The target is the type II secretion system protein GspH from Comamonadaceae.

Target sequence: MERSRYNQTVRDVSSQLNKARALSVQEGRSVTVTYQSDIRRLVIDGRLALEVPASLVVQWEAIERNSRTGKTATAVGEPIFVFNSDGGARGGRLAVLRGGQGVSFRVNWLLGTVEQSMVVAQS

Starting binder sequence: DKAEILKEIKKELKGLLKFKVKSEKDYNKVLKELAKIVAKLIGLDGILDEADKRDFDEFVEKFKDDPEEMKKNIKRPIRELLEEVEEELERQ

Predicted starting complex, target first:
């Protein structure tokens, strides 16, 4: 219910995504991020990374090779991000919202950097 | 017309992929050609957008003063753009 839970969740998502990026490079393999919306769990490399408080809204768009052309996979368990061992990434979008405002996460396709931006879910 | 432009870009990207990058002058030539290709793809509806351009510019900025890292990474944007162009050609 508190703003502090929202802030902590945003920091935790950011931290977990950056850890996934680092793990990919460290172990020399791709690392996949999924969101299990039915149980509100972010899963990284097949392991629970965090649970999202029920008070927060999660929006996601699964990774789609041609996401720029409007095709988006939304099936439960589909990858949202993949971090590659060469430092690059592919990904859709993951947003965490409180009261219609929040933070959206994306990845730079060439650098693999996790980028945040403010979003408004409704007008 | 879009398909013919994409076929030309595909040929250019394949050529860049085969180009041997030995020096800073080599990868600077590749980067110059890639920047032109990115601009063309932004001009074609549904291929790249301004966020993709920004990501490319950030890649260039990160490695411009680090020749060893640029040599290691220079082929990545070529491969990724080639995949994107091939996917779009399949839709034509």
């Amino acid at each position: 219910m508190e703003r502090s839970r929202y802030n902590q969740t945003v920091r935790d998502v950011s931290s977990q995504l950056n850890k996934a990026r680092a793990l990919s490079v460290q172990e020399g393999r791709s690392v996949t991020v999924t969101y299990q919306s039915d149980i509100r769990r972010l899963v990284i490399d097949g392991r629970l990374a965090l649970e999202v408080p029920a008070s927060l809204v999660v929006q996601w768009e699964a990774i789609e090779r041609n996401s720029r052309t409007g095709k988006t996979a939304t099936a439960v368990g589909e990858p949202i991000f993949v971090f590659n061992s060469d430092g690059g990434a592919r990904g859709g979008r993951l947003a965490v919202l409180r009261g219609g405002q929040g933070v959206s996460f994306r990845v730079n396709w060439l650098l693999g950097t996790v980028e945040q931006s403010m979003v408004v879910a409704q007008s | 017309d879009k398909a013919e432009i994409l076929k030309e870009i595909k040929k250019e990207l394949k050529g860049l992929l085969k180009f041997k990058v030995k020096s800073e002058k080599d990868y600077n030539k590749v980067l110059k050609e890639l920047a032109k290709i990115v601009a063309k793809l932004i001009g074609l509806d549904g291929i790249l957008d301004e966020a993709d351009k920004r990501d490319f510019d950030e890649f260039v900025e990160k490695f411009k003063d680090d020749p060893e890292e640029m040599k290691k990474n220079i082929k990545r944007p070529i491969r990724e753009l080639l995949e994107e162009v091939e996917e779009e050609l399949e839709r034509q």

All structures and binding effects here are computational predictions, and none comes from an experiment.

Once isoleucine is introduced in place of the binder's Leu81, the predicted interaction with the target weakens. Leu81, in helix 4, rests against the target's Trp109, whereas the mutant cannot be placed on the target with confidence. Isoleucine is just as hydrophobic but branches closer to the backbone, so shape probably matters beside this indole ring. The starting design remains the parent, the best design so far.

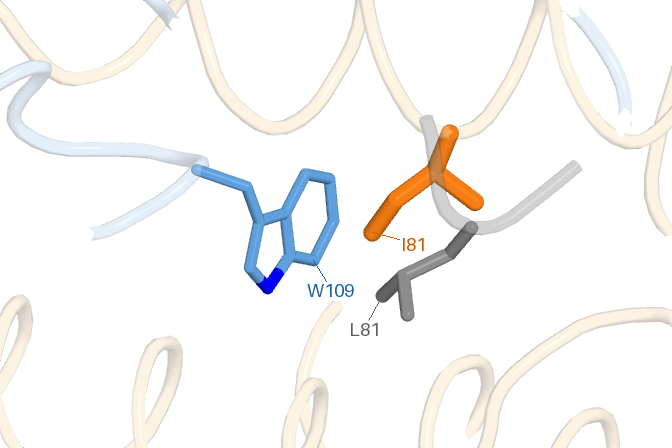
Isoleucine in place of Leu81 beside the target's Trp109, with the old side chain gray, the new one orange and target residues blue. In every panel, a dashed line is a polar contact in that particular model; the discussion ignores those that don't recur across predictions.

Predicted engagement of the target wanes with glutamine in place of Asp55. In helix 3 of the parent, this aspartate forms a salt bridge with the target's Arg106 and hydrogen bonds to Asn108 and the backbone of Trp109, despite lying near the like-charged Glu115. The mutant has no reliable binding position. A longer, neutral amide cannot keep the salt bridge and presumably fits the hydrogen bonds less well, so Asp55 stays.

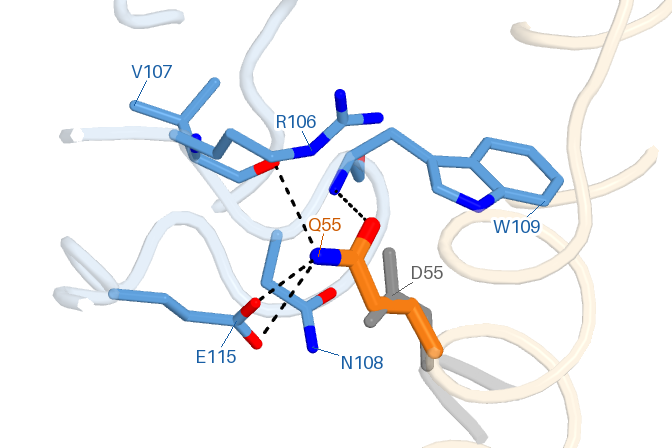
Glutamine in place of Asp55, with the target's Arg106, Asn108, Trp109 and Glu115.

Given leucine in place of Phe59, the binder is expected to bind the target far less readily. The parent's ring extends from helix 3 onto the target's Leu110 and Leu111, and without it the docking becomes uncertain. Leucine keeps the nonpolar character, which suggests that this loop also needs the size or flat face of phenylalanine. The mutation is dropped.

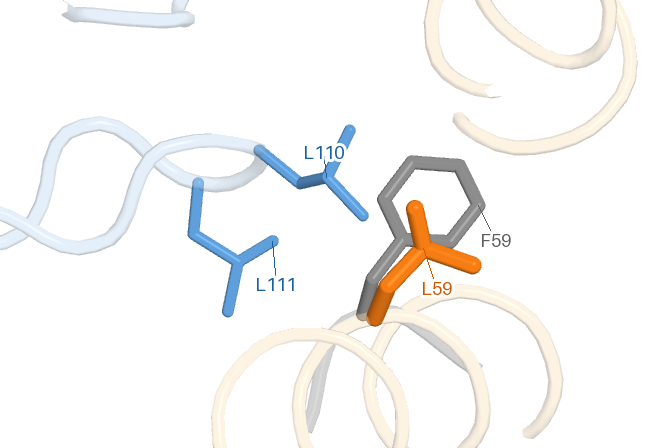
Leucine in place of Phe59 near the target's Leu110 and Leu111, with the mutant laid onto the earlier design's pose.

Aspartate in place of Glu80 yields a looser binder in the prediction. Both residues touch the target's Trp109 from helix 4, but only glutamate forms a salt bridge with the target's Arg90. The binder's Glu83 loses its own bridge to that arginine too. The charge is unchanged, so the likely problem is reach, aspartate being one methylene shorter. The parent keeps Glu80.

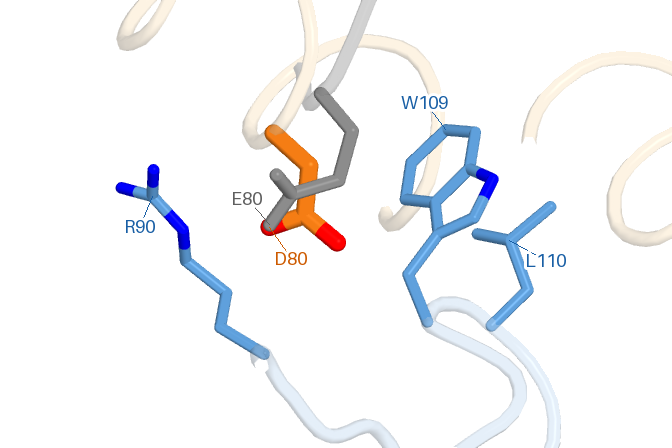
Aspartate in place of Glu80, with the target's Arg90, Trp109 and Leu110.

Once histidine is put in place of Arg76, the computed interaction weakens. This helix 4 arginine lies against the target's Asp86 and Leu110 and forms a salt bridge with the aspartate. Histidine retains only the Leu110 contact. Being shorter and mostly uncharged, it seems a poor partner for Asp86, and it is not carried forward.

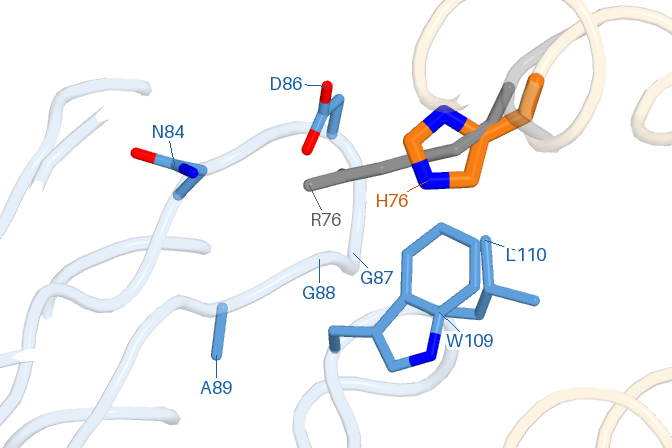
Histidine in place of Arg76, with target residues including Asp86, Gly87 and Leu110.

Modelled engagement falls sharply for the mutant with leucine in place of Pro77. The proline, in helix 4, sits against the target's Leu110, while the mutant finds no convincing arrangement on the target. A larger side chain may crowd this spot, or the helix may depend on the local shape that proline imposes. The parent is unchanged.

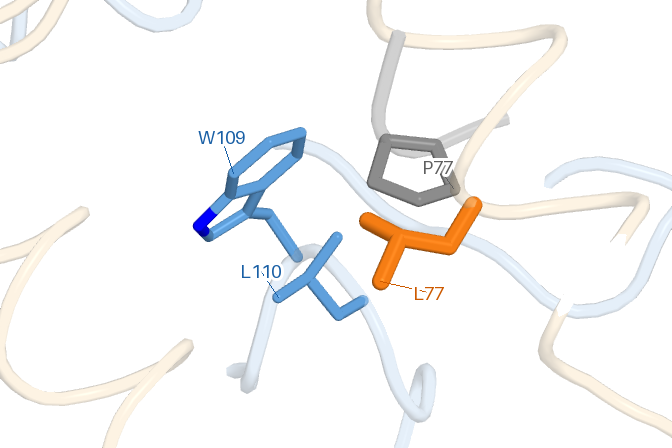
Leucine in place of Pro77, beside the target's Trp109 and Leu110.

With glutamate in place of Gly43, the binder is predicted to bind the target more readily. Neither residue makes a lasting contact with the target from this position in helix 2, so the contacts do not explain the gain. Glutamate generally favors a helix more than glycine does, which might steady the fold. This mutant becomes the parent.

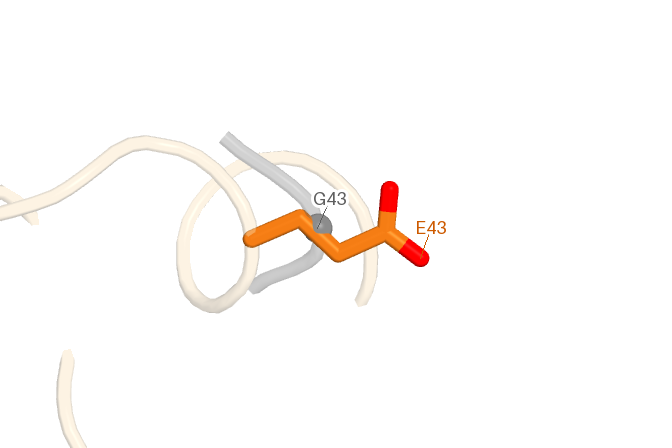
Glutamate in place of Gly43, with no target residue close enough to draw.

Aspartate in place of Phe59 yields a much looser binder in the model. The ring's contacts with the target's Leu110 and Leu111 give way to a complex that cannot be modelled with confidence. Burying a small, charged group against two leucines is costly, and like leucine before it, aspartate probably leaves too much of their surface uncovered. Phe59 is retained.

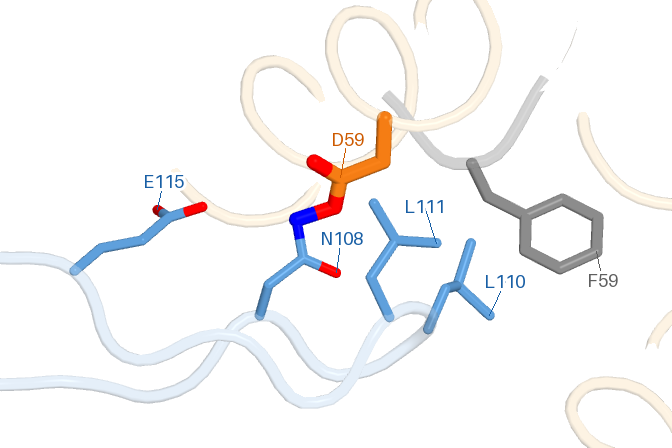
Aspartate in place of Phe59, with the target's Asn108, Leu110, Leu111 and Glu115.

Once glutamate is introduced in place of Asp52, the predicted interaction strengthens. In the current parent, this helix 3 residue makes a backbone hydrogen bond with the target's Trp109. Glutamate preserves that bond, adds packing against the tryptophan and reaches the target's Arg65 to form a salt bridge. The binder's Phe63 also picks up a contact with the target's Leu111. The extra methylene appears to supply both reach and nonpolar surface, and the mutation joins the parent.

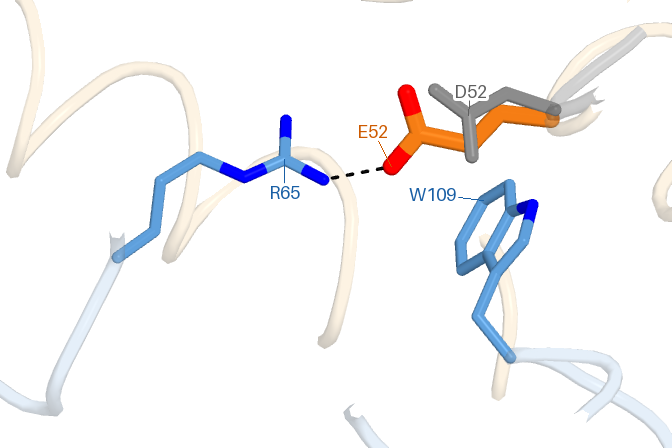
Glutamate in place of Asp52, with the target's Arg65 and Trp109.

For the mutant with isoleucine in place of both Val38 and Leu89, computed engagement persists essentially unchanged. These positions, in helices 2 and 4, have no steady hold on the target before or after. Elsewhere, the binder's Phe63 leaves the target's Leu111, Arg76 leaves the target's Gly87, and Glu80 is no longer close to the target's like-charged Asp86. These shifts may be minor or may offset each other. Neither mutation is kept.

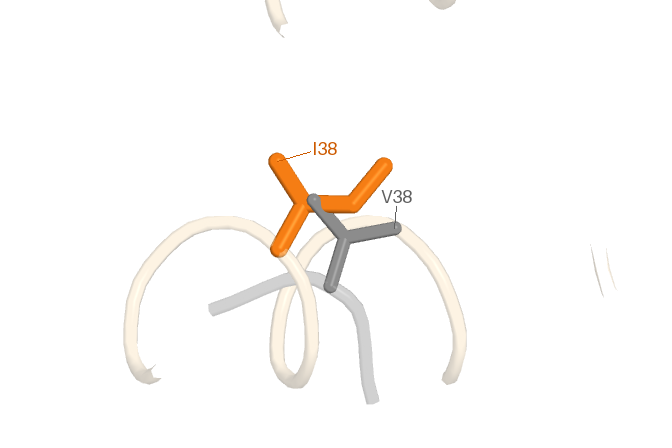
Isoleucine in place of Val38, with no target residue near enough to show.

Carrying glutamate in place of Ala51 and aspartate in place of Glu84, the binder is expected to bind the target more readily. Ala51, in helix 3, only grazes the target's Arg106, whereas glutamate lies against it and forms salt bridges with both Arg106 and Arg93. In helix 4, position 84 changes partners, giving up packing and a salt bridge with the target's Arg65 for a bridge with Arg90. Both new carboxylates plausibly suit this arginine-rich surface, but their contributions cannot be separated. The pair is carried forward.

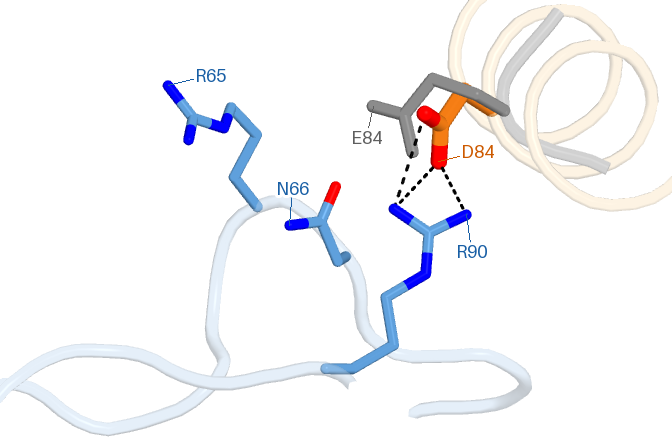
Aspartate in place of Glu84, with the target's Arg65, Asn66 and Arg90.

Leucine in place of Phe59, applied to this newer parent, yields a far looser predicted binder. As before, phenylalanine covers the target's Leu110 and Leu111, and the mutant has no dependable placement. The salt bridges acquired since the earlier attempt apparently cannot compensate for the missing ring, so the parent stands.

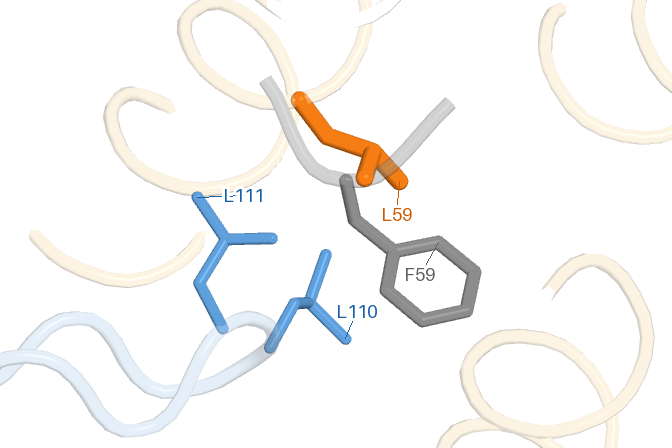
Leucine in place of Phe59, shown with the target's Leu110 and Leu111.

Once tyrosine is introduced in place of Lys71, the modelled interaction weakens greatly. Neither side chain makes steady contact with the target, but Arg76, further along helix 4, rearranges. It loses its hydrogen bonds to the backbone of the target's Asp86 and Leu110 and its contact with Gly87, and touches the target's Asn84 instead. That disruption could account for the loss, although the contacts do not show how tyrosine causes it. Lys71 stays.

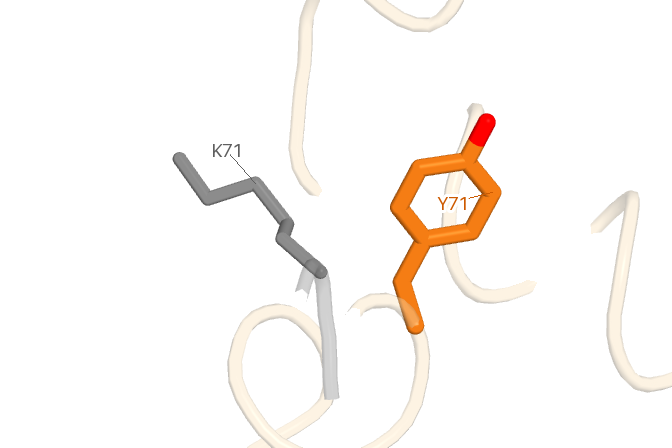
Tyrosine in place of Lys71, with the old binder laid onto the new pose and no target residue close enough to draw.

Predicted engagement intensifies with leucine in place of Glu83. In this parent, the helix 4 glutamate touches the target's Arg68 but forms no salt bridge, and leucine makes no persistent target contact at all. The contacts therefore leave the gain unexplained, though easing the crowding of negative charge beside the binder's Glu80 and Asp84 is one possibility. This mutant becomes the parent.

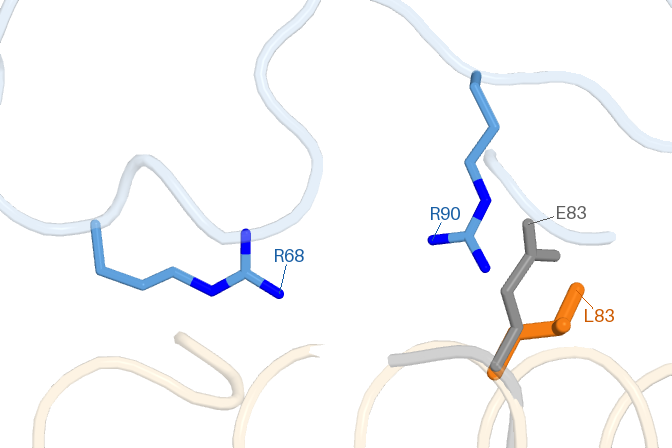
Leucine in place of Glu83, with the target's Arg68 and Arg90.

Given tyrosine in place of Arg76, the binder is computed to bind the target much less readily. The parent's arginine forms a salt bridge with the target's Asp86, hydrogen bonds to the backbone of Asp86 and Leu110, and nestles against both residues and Gly87. With tyrosine, no trustworthy complex emerges. Together with the histidine result, this suggests that a ring cannot stand in for a flexible, positively charged side chain with several hydrogen bond donors. Arg76 remains.

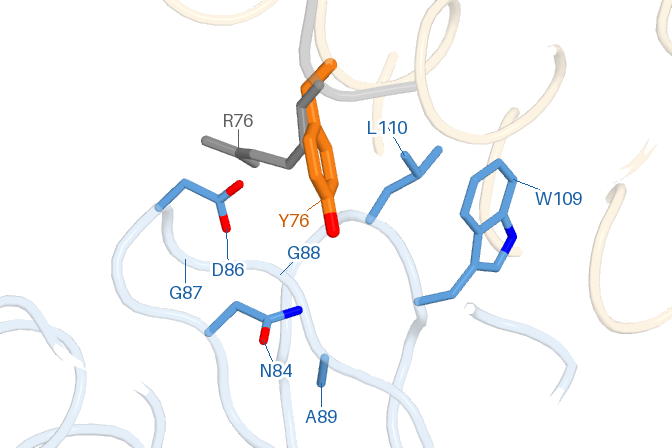
Tyrosine in place of Arg76, with target residues including Asp86, Gly87 and Leu110.

Isoleucine in place of Val38 and valine in place of Leu48 together yield a binder predicted to be roughly equivalent to the parent. Position 38 in helix 2 and position 48 in a loop lack stable target contacts in both designs. Modest hydrophobic swaps seem to be tolerated there, and neither is adopted.

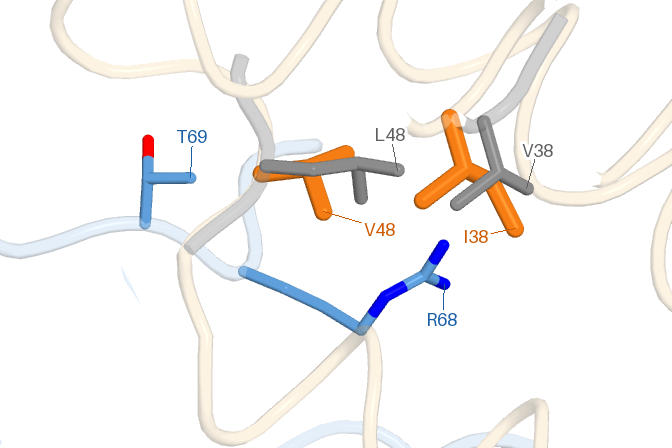
Valine in place of Leu48 and isoleucine in place of Val38, with the target's Arg68 and Thr69.

Once valine is put in place of Lys62, the predicted interaction persists about as it was. Both side chains touch the target's Leu111 from helix 3, and the binder's Glu58 gains a contact with it as well. Lysine presumably contributes through its hydrocarbon stem, a role that valine can also fill. The parent keeps Lys62.

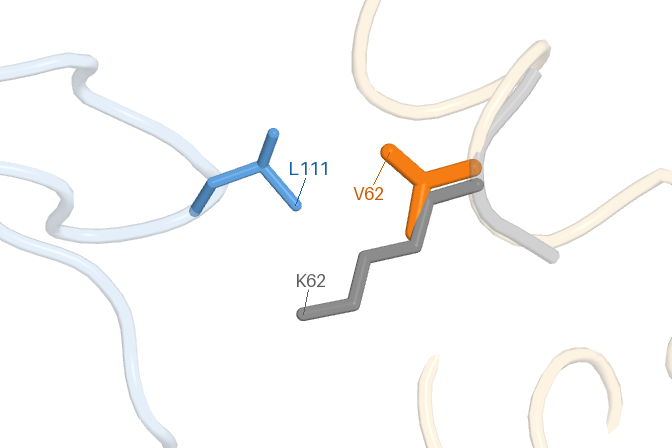
Valine in place of Lys62, beside the target's Leu111.

The best design overall is thus the parent that emerged with leucine in place of Glu83. It also carries glutamate in place of Gly43, Ala51 and Asp52, and aspartate in place of Glu84. It is predicted to bind far better than the starting design, with a confidently modelled interface.

Final binder sequence: DKAEILKEIKKELKGLLKFKVKSEKDYNKVLKELAKIVAKLIELDGILDEEEKRDFDEFVEKFKDDPEEMKKNIKRPIRELLLDVEEELERQ

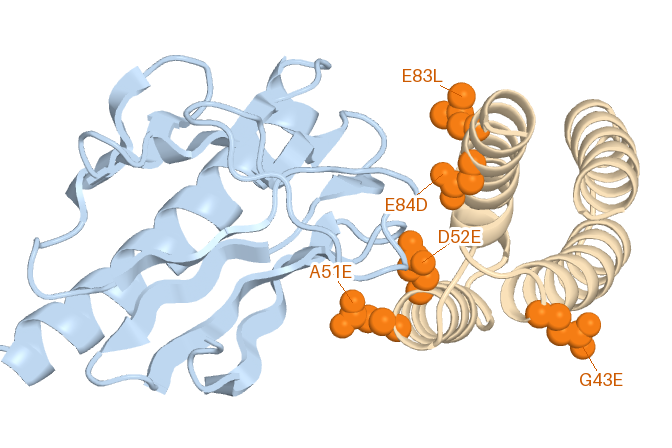
The whole final complex, with the target pale blue, the binder pale orange and side chains that differ from the start as orange spheres.

Against this target, the predictions favor a binder whose helices 3 and 4 fit closely around the loop bearing Trp109, Leu110 and Leu111. The binder needs a large aromatic side chain at 59, compact proline at 77 and leucine at 81. Its Phe56 and Phe63 add to this nonpolar contact, and either lysine or valine serves at 62.

Around that center, the predictions favor charges of the right length. On the binder, these are aspartate at 55 for the target's Arg106 and Asn108, arginine at 76 for Asp86 and the nearby backbone, and glutamate at 80 for Arg90. Glutamate is also preferred at 52, where it packs against the target's Trp109, although its bridge to Arg65 is absent from the final model. Glu51 and Asp84, favored as a pair, engage the target's Arg93, Arg106 and Arg90. Away from direct contact, glutamate at 43 and leucine at 83 help for less certain reasons.

The changes to avoid, by these predictions, are shrinking or charging Phe59, enlarging Pro77, swapping Leu81 for isoleucine, neutralizing and lengthening Asp55, shortening Glu80, and putting a ring at 76 or tyrosine at 71.